A small helical protein that settles on a mostly helical surface has to pay for the water it displaces, by covering nonpolar side chains without leaving polar ones stranded. The site considered here, on a DUF3037 domain-containing protein from an unclassified Exiguobacterium, posed this problem with a mixture of aliphatic, aromatic, amide and charged groups.

Target sequence: MKEYEHNHYRIIRMRPNAFRAEWVNIGVLMYDKQAGRHTVDMLPIGHPKVESVVLKGMTSEEYHQIKEIVRACFSALDDEQRNPFDENGDVNDFILLLRQFEGSKQIRFSHPSIPRGRLDLKKLQSILMDTYVN

Starting minibinder, 66 residues: MTKKELKKELFRVVGEMFELSDPKGNIKILQTFPVVFALLNSDDPEDQKKGEEQLKILKEEAKKMQ

In silico complex, binder last:
């Protein structure tokens, strides 16, 4: 899929404990084609899943910084989006950024899903958080 | 180098660091590379210069990890 041709979302997963190979759904990354921007929603400090699972493998400060970093990277990508294609044609900064996070072996993204086109994307993001993450 | 070329170089360097490091090191790399990424994307020329300086530091660190 070309990343900017459709609305799409991905579930953000984290593996806080490298020794247990346990991935937990922690957030949603959404691309809104009409707005030309990404949104990132990730569970806050204090949420039971964060407190009991994520913080067993990292500190609360580390998780907070990772959350803010994910937001900042996709926000920075949106600012550059006026030329969304790589000069070589097929790979763009969005895919490279996803692969970069995944290279850490701490963060993973699901395969992209294309939502039905009539649902308000803010409502969809809330539904996805409730369904897959909370 | 262009903004896109600098970002590709950052991704190459950070990817190499992830392959050479362990889980604790990878958390530190996760905390570092996006600051550089944001600086390189900035429209402020001073931020771009800072980003290029940080990229050089990362390249030196990657060499030491070998």

All structures and changes in binding were computed, and none was checked by experiment. A script chose the substitutions, and each variant was made from and compared with the reference, meaning the best design up to that point. The first reference was the starting design, for which the model found no reliable placement on the target.

## Variant 1: positions 37 and 41

With valine in place of Phe37 and glutamine in place of Asn41, both in the binder's second helix, the variant ranked worse. An aromatic ring had become a small branched group and an amide had lengthened, but neither design had a dependable pose to explain the difference.

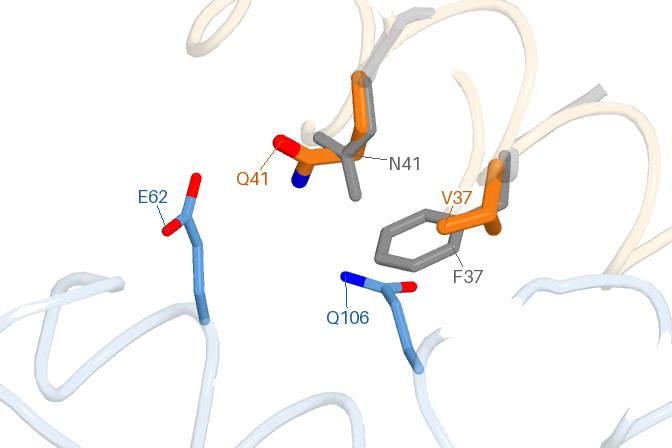
Valine in place of Phe37 and glutamine in place of Asn41, overlaid with target Glu62 and Gln106, with old side chains gray, new ones orange and target residues blue. These views use one predicted model apiece and draw its polar contacts as dashes; some don't hold up in repeat predictions, and the text doesn't count them.

## Variant 2: positions 14 and 19

Methionine in place of Val14 and glutamine in place of Glu19 made binding less likely, by the model. The first helix gained a longer nonpolar side chain and lost a negative charge, while the binder's placement stayed uncertain.

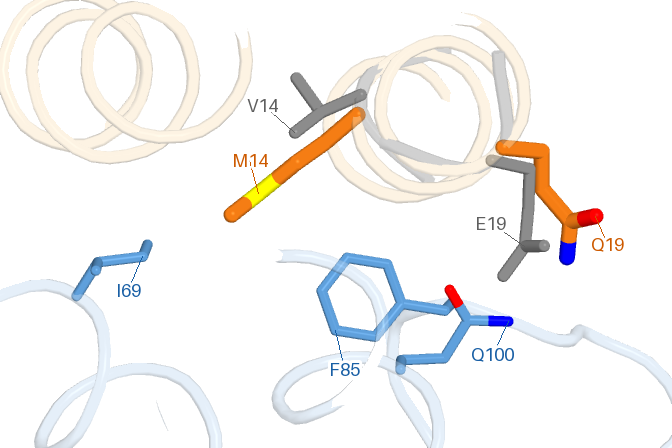
Methionine in place of Val14 and glutamine in place of Glu19, overlaid with target Ile69, Phe85 and Gln100.

## Variant 3: positions 14, 30 and 33

This variant carried isoleucine in place of Val14, phenylalanine in place of Leu30 and isoleucine in place of Phe33, and it ranked worse. Redistributing nonpolar bulk over the first two helices produced no well-defined interface.

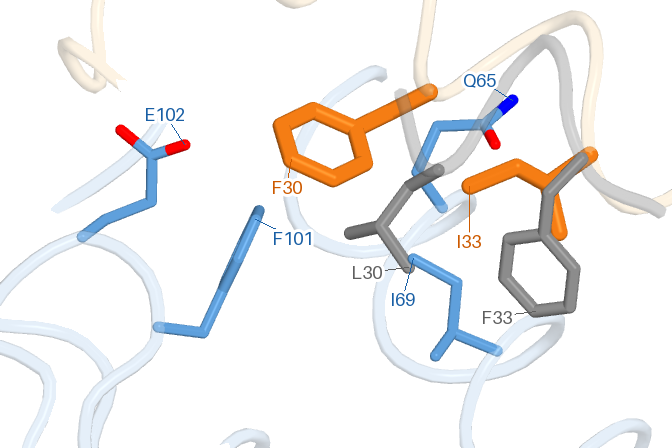
Phenylalanine in place of Leu30 and isoleucine in place of Phe33, overlaid with target Gln65, Ile69, Phe101 and Glu102.

## Variant 4: positions 8, 19 and 37

Methionine in place of Lys8, with lysine in place of both Glu19 and Phe37, lowered the ranking. The binder became more positive and lost a ring from its second helix, though no trustworthy contacts linked either change to the result.

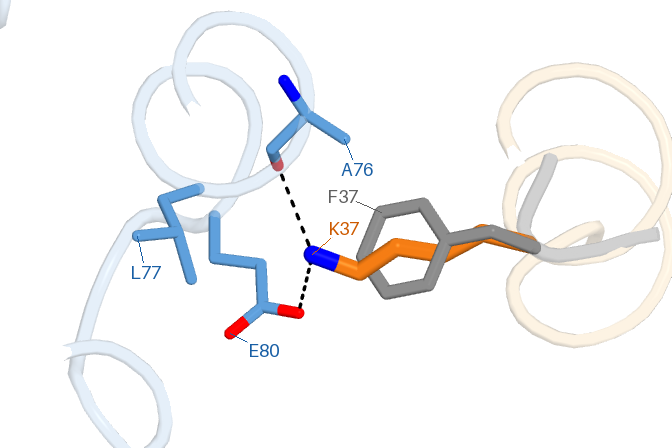
Lysine in place of Phe37, overlaid with target Ala76, Leu77 and Glu80.

## Variant 5: positions 7, 19 and 27

Given proline in place of Lys7, tryptophan in place of Glu19 and leucine in place of Ile27, the design was predicted to be less likely to bind. Proline lacks a backbone amide hydrogen and may have disturbed the first helix, but the pose remained unresolved. The starting design was still the reference.

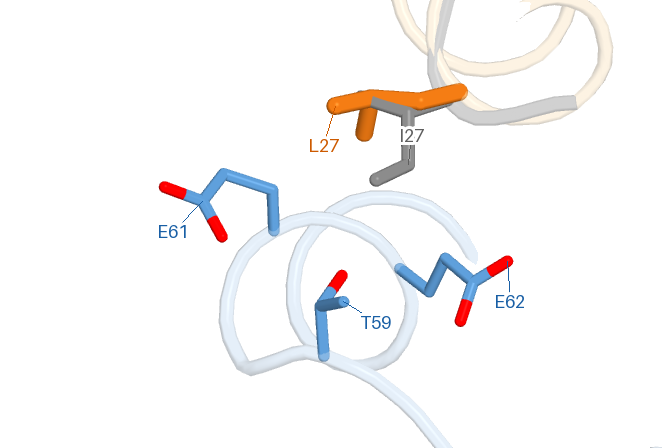
Leucine in place of Ile27, overlaid with target Thr59, Glu61 and Glu62.

## Variant 6: positions 3, 18 and 33

With methionine in place of Lys3, histidine in place of Phe18 and tryptophan in place of Phe33, the variant ranked better and became the reference. A defined interface now appeared. Trp33, on the second helix, lay against target Leu97, Gln100 and Phe101, and His18, on the first, met target Gly103 and Ser104. Met3 made no consistent contact. The broad indole plausibly anchored the binder on this partly nonpolar patch, although its effect was not isolated.

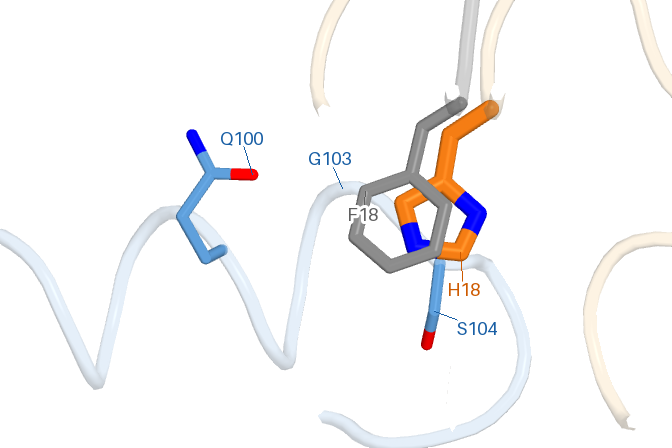
Histidine in place of Phe18, with target Gln100, Gly103 and Ser104.

## Variant 7: positions 14 and 34

Glutamine in place of Val14 and valine in place of Pro34 ranked far worse than the new reference. Val14 had only grazed target Gln100, whereas Pro34 had rested on target Ile69, and the variant could no longer be placed reliably. Added polarity at the former position or branching at the latter might have been responsible.

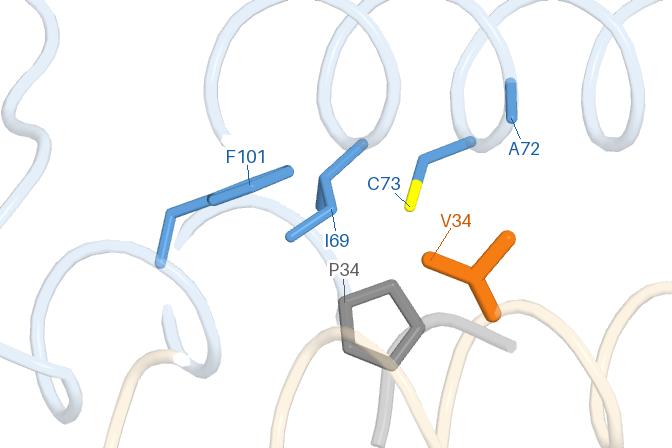
Valine in place of Pro34, with target Ile69, Ala72, Cys73 and Phe101.

## Variant 8: positions 15 and 33

Lysine in place of Gly15 and arginine in place of Trp33 left the design far less likely to bind, by the model. The defined pose disappeared. Arginine would have brought a charge to target Leu97 and Phe101, which the indole had covered, while lysine added bulk where glycine had just reached target Gln100.

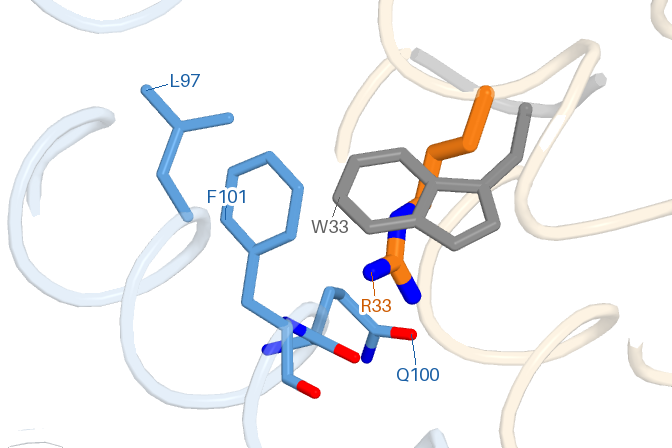
Arginine in place of Trp33, laid onto the reference pose with target Leu97, Gln100 and Phe101.

## Variant 9: positions 11, 26 and 27

Combining valine in place of Phe11, arginine in place of Asn26 and lysine in place of Ile27 gave a far worse ranking. On the first helix, Phe11 had covered target Leu96 and Gln100. On the second, Asn26 had hydrogen-bonded to the backbone of target Ser104, and Ile27 had touched target Met58, Glu62 and Gln106. Lost packing or the new charges could each explain why no clear pose survived.

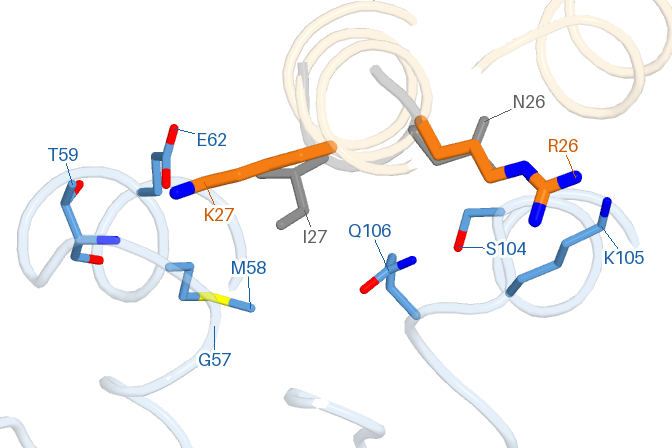
Lysine in place of Ile27 and arginine in place of Asn26, laid onto the reference pose with target residues including Met58, Glu62, Ser104 and Gln106.

## Variant 10: positions 8, 26 and 30

Threonine in place of Lys8, aspartate in place of Asn26 and tyrosine in place of Leu30 made predicted binding far less likely. The pose became uncertain. Threonine could not reproduce the salt bridge from Lys8 to target Asp90, and aspartate lacked asparagine's hydrogen-bond donor. Leu30 had nestled among target Ile66, Phe101, Ser104, Gln106 and Ile107, where a phenol may have been too large or polar.

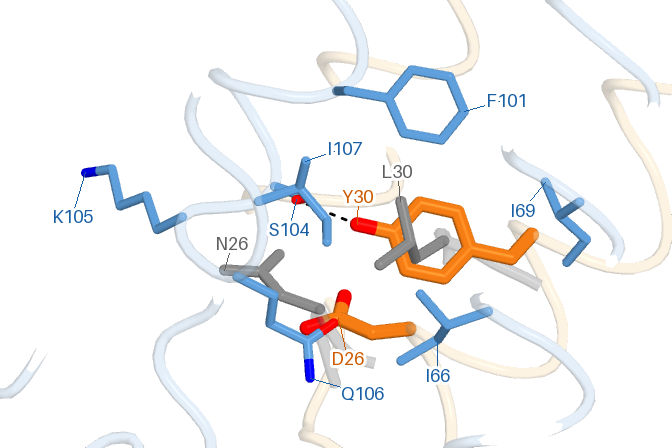
Tyrosine in place of Leu30 and aspartate in place of Asn26, with target residues including Ile66, Phe101, Ser104 and Ile107.

## Variant 11: positions 4, 30 and 37

The variant with glutamine in place of Lys4, lysine in place of Leu30 and methionine in place of Phe37 ranked far worse. Lys4 had paired with target Asp86, and Phe37 had lain against target Asp93 and Leu97. Those changes, or a charge in the largely nonpolar surroundings of Leu30, may have cost the binder its settled placement.

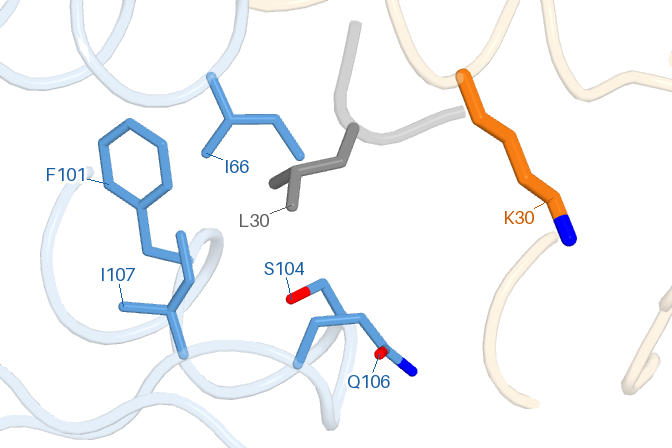
Lysine in place of Leu30, laid onto the reference pose with target Ile66, Phe101, Ser104, Gln106 and Ile107.

## Variant 12: positions 8 and 34

For arginine in place of Lys8 and glutamine in place of Pro34, the model judged binding less likely and gave no dependable pose. Arginine retained the charge that had paired with target Asp90, so the longer, polar glutamine beside target Ile69 seemed the likelier cause.

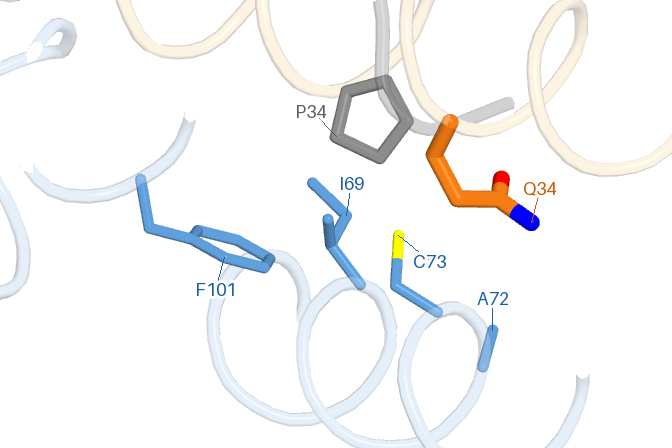
Glutamine in place of Pro34, with target Ile69, Ala72, Cys73 and Phe101.

## Variant 13: positions 4 and 27

Arginine in place of Lys4 and methionine in place of Ile27 ranked worse. Arg4 kept the salt bridge to target Asp86, added another to Asp93 and hydrogen-bonded to the backbone of Val91. Met27 still touched target Glu62 but exchanged Met58 and Gln106 for Ile66. Elsewhere, binder Trp33 reached target Cys73, and binder Asn26 lost its packing against target Ser104. These mixed changes did not clearly explain the decline.

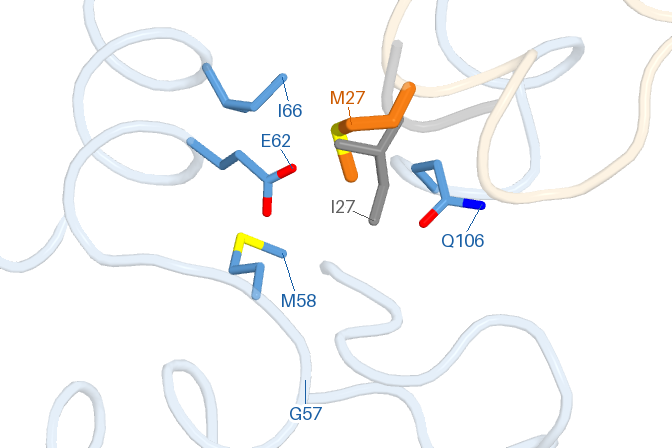
Methionine in place of Ile27, with target Gly57, Met58, Glu62, Ile66 and Gln106.

## Variant 14: positions 31, 33 and 41

With tyrosine in place of Gln31, serine in place of Trp33 and lysine in place of Asn41, the ranking fell steeply. Gln31 had touched target Glu62 and hydrogen-bonded to Gln65, while Asn41 had only brushed target Asp93. Serine was too small to cover target Leu97 and Phe101 as tryptophan had, a plausible but unproven reason for the loss of a defined pose.

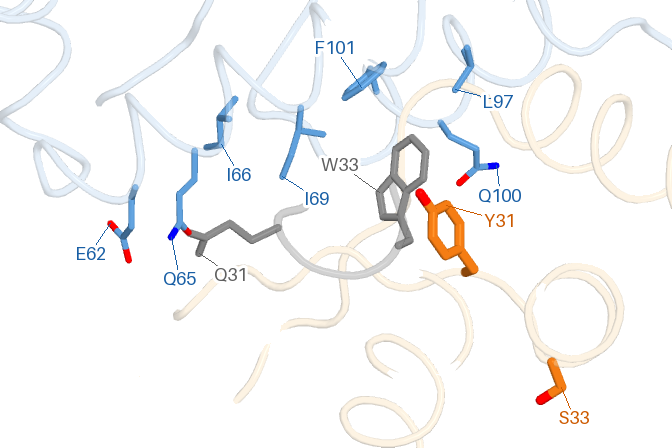
Tyrosine in place of Gln31 and serine in place of Trp33, laid onto the reference pose with target residues including Glu62, Gln65, Leu97 and Phe101.

## Variant 15: positions 14, 18 and 34

Asparagine in place of Val14, serine in place of His18 and leucine in place of Pro34 together ranked far worse. The pose was again uncertain. Serine may have fallen short of target Gly103 and Ser104, and leucine may have crowded target Ile69. Variant 6 remained the reference.

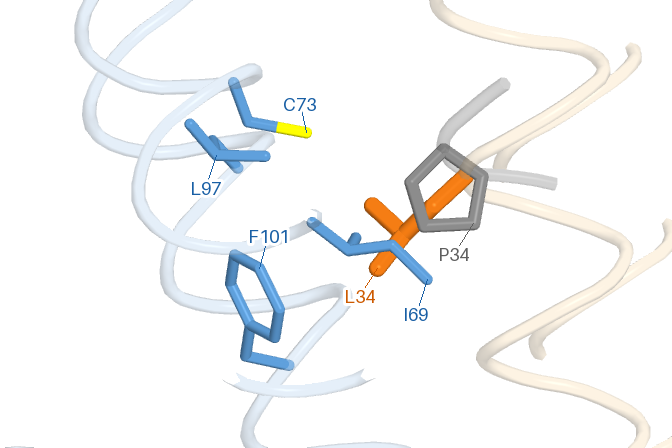
Leucine in place of Pro34, with target Ile69, Cys73, Leu97 and Phe101.

## Variant 16: positions 38 and 57

Valine in place of Ala38 and glutamate in place of Ile57 made the design far more likely to bind, by the model, and both were carried forward. Ala38 had made no lasting contact from the second helix, whereas valine reached target Ala72 and Cys73. Binder Phe37 gained packing against target Cys73 and Leu77, and binder Gln31 traded its hydrogen bond to target Gln65 for packing. Position 57, on the third helix, had no stable contact in either form. The extended nonpolar patch was therefore the more evident explanation, though glutamate could have contributed indirectly.

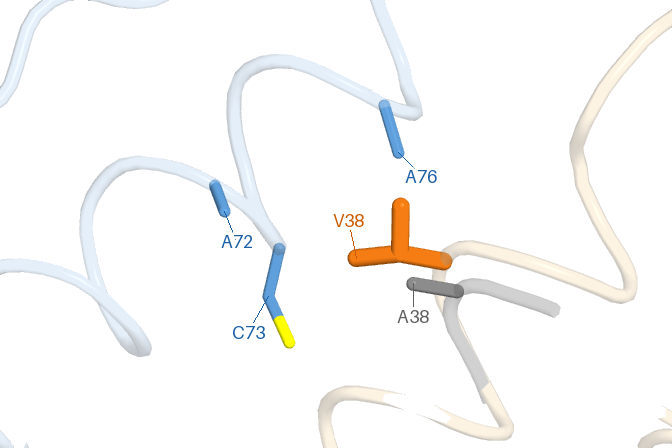
Valine in place of Ala38, with target Ala72, Cys73 and Ala76.

## Variant 17: positions 18 and 23

Serine in place of His18 and glutamate in place of Pro23 ranked far worse than variant 16, which stayed the reference. Ser18 lost the contacts with target Gly103 and Ser104, while Glu23, on the second helix, still touched target Ala18. Binder Leu30 gained target Ile66, but Asn26 lost its hydrogen bond to the target backbone, and Ile27 and Gln31 no longer lay against target Met58 and Gln65, respectively. This suggested a wider loosening, which either substitution could have caused.

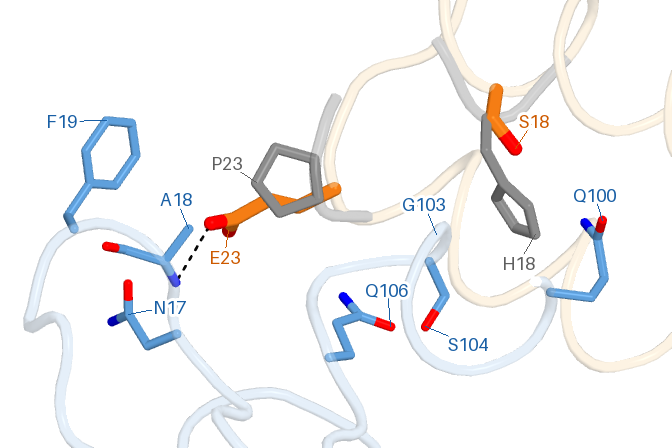
Glutamate in place of Pro23 and serine in place of His18, with target residues including Ala18, Phe19, Gly103 and Ser104.

## Variant 18: positions 18, 34 and 41

Carrying phenylalanine in place of His18 and serine in place of both Pro34 and Asn41, this variant ranked better and became the reference. The restored Phe18 covered target Gln100 as well as Gly103 and Ser104. Ser34 kept target Ile69 but lost Cys73, and Ser41 merely skimmed target Ala76. Binder Phe11, Lys24 and Ile27 gained target Arg99, Phe19 and Ile66, respectively, while Ile27, Leu30 and Gln31 gave up packing with target Met58, Ile107 and Gln65. The larger ring may have improved coverage, and serine may have relaxed the helix without adding bulk, but their effects were not separated.

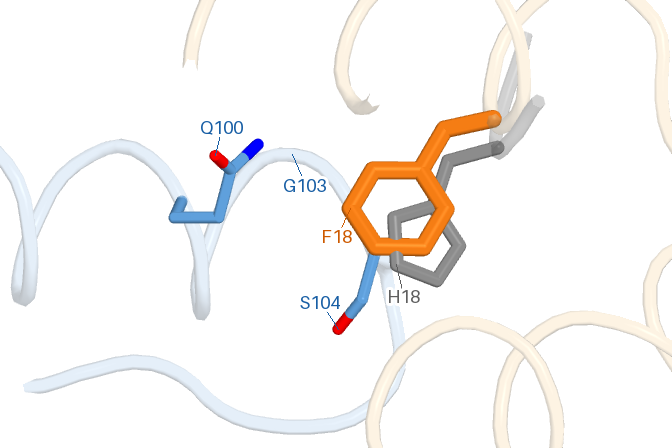
Phenylalanine in place of His18, with target Gln100, Gly103 and Ser104.

## What the predictions favored

Variant 18 was the best design overall and ranked far better than the start, from which it differed by Met3, Trp33, Ser34, Val38, Ser41 and Glu57.

Final sequence: MTMKELKKELFRVVGEMFELSDPKGNIKILQTWSVVFVLLSSDDPEDQKKGEEQLKELKEEAKKMQ

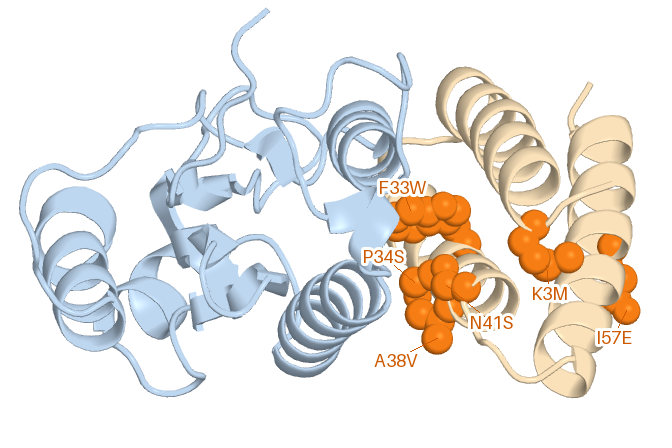
The whole final complex, with the target pale blue, the binder pale orange and side chains that differ from the start as orange spheres.

The predictions favored a largely nonpolar face on the binder's second helix. Trp33 lay against target Cys73, Leu97 and Phe101 and hydrogen-bonded to Gln100. It was flanked by aliphatic Ile27 and Leu30 on one side, and on the other by aromatic Phe37 and by Val38, which reached target Ala72. The first helix added the rings of Phe11 and Phe18, together with Val14, around target Gln100. Polar contacts completed the interface: the amides of Asn26 and Gln31 bonded to the target's Ser104 backbone and Gln65, and Lys7 paired with target Asp93.

Because substitutions always came in groups, the things to avoid were inferred from combinations. The model disfavored variants with a charged or small residue at binder position 33, lysine or tyrosine at 30, serine at 18, or a replacement for Asn26, Ile27 or Phe37. At position 34, facing target Ile69, it favored designs with compact proline or serine over those with valine, leucine or glutamine.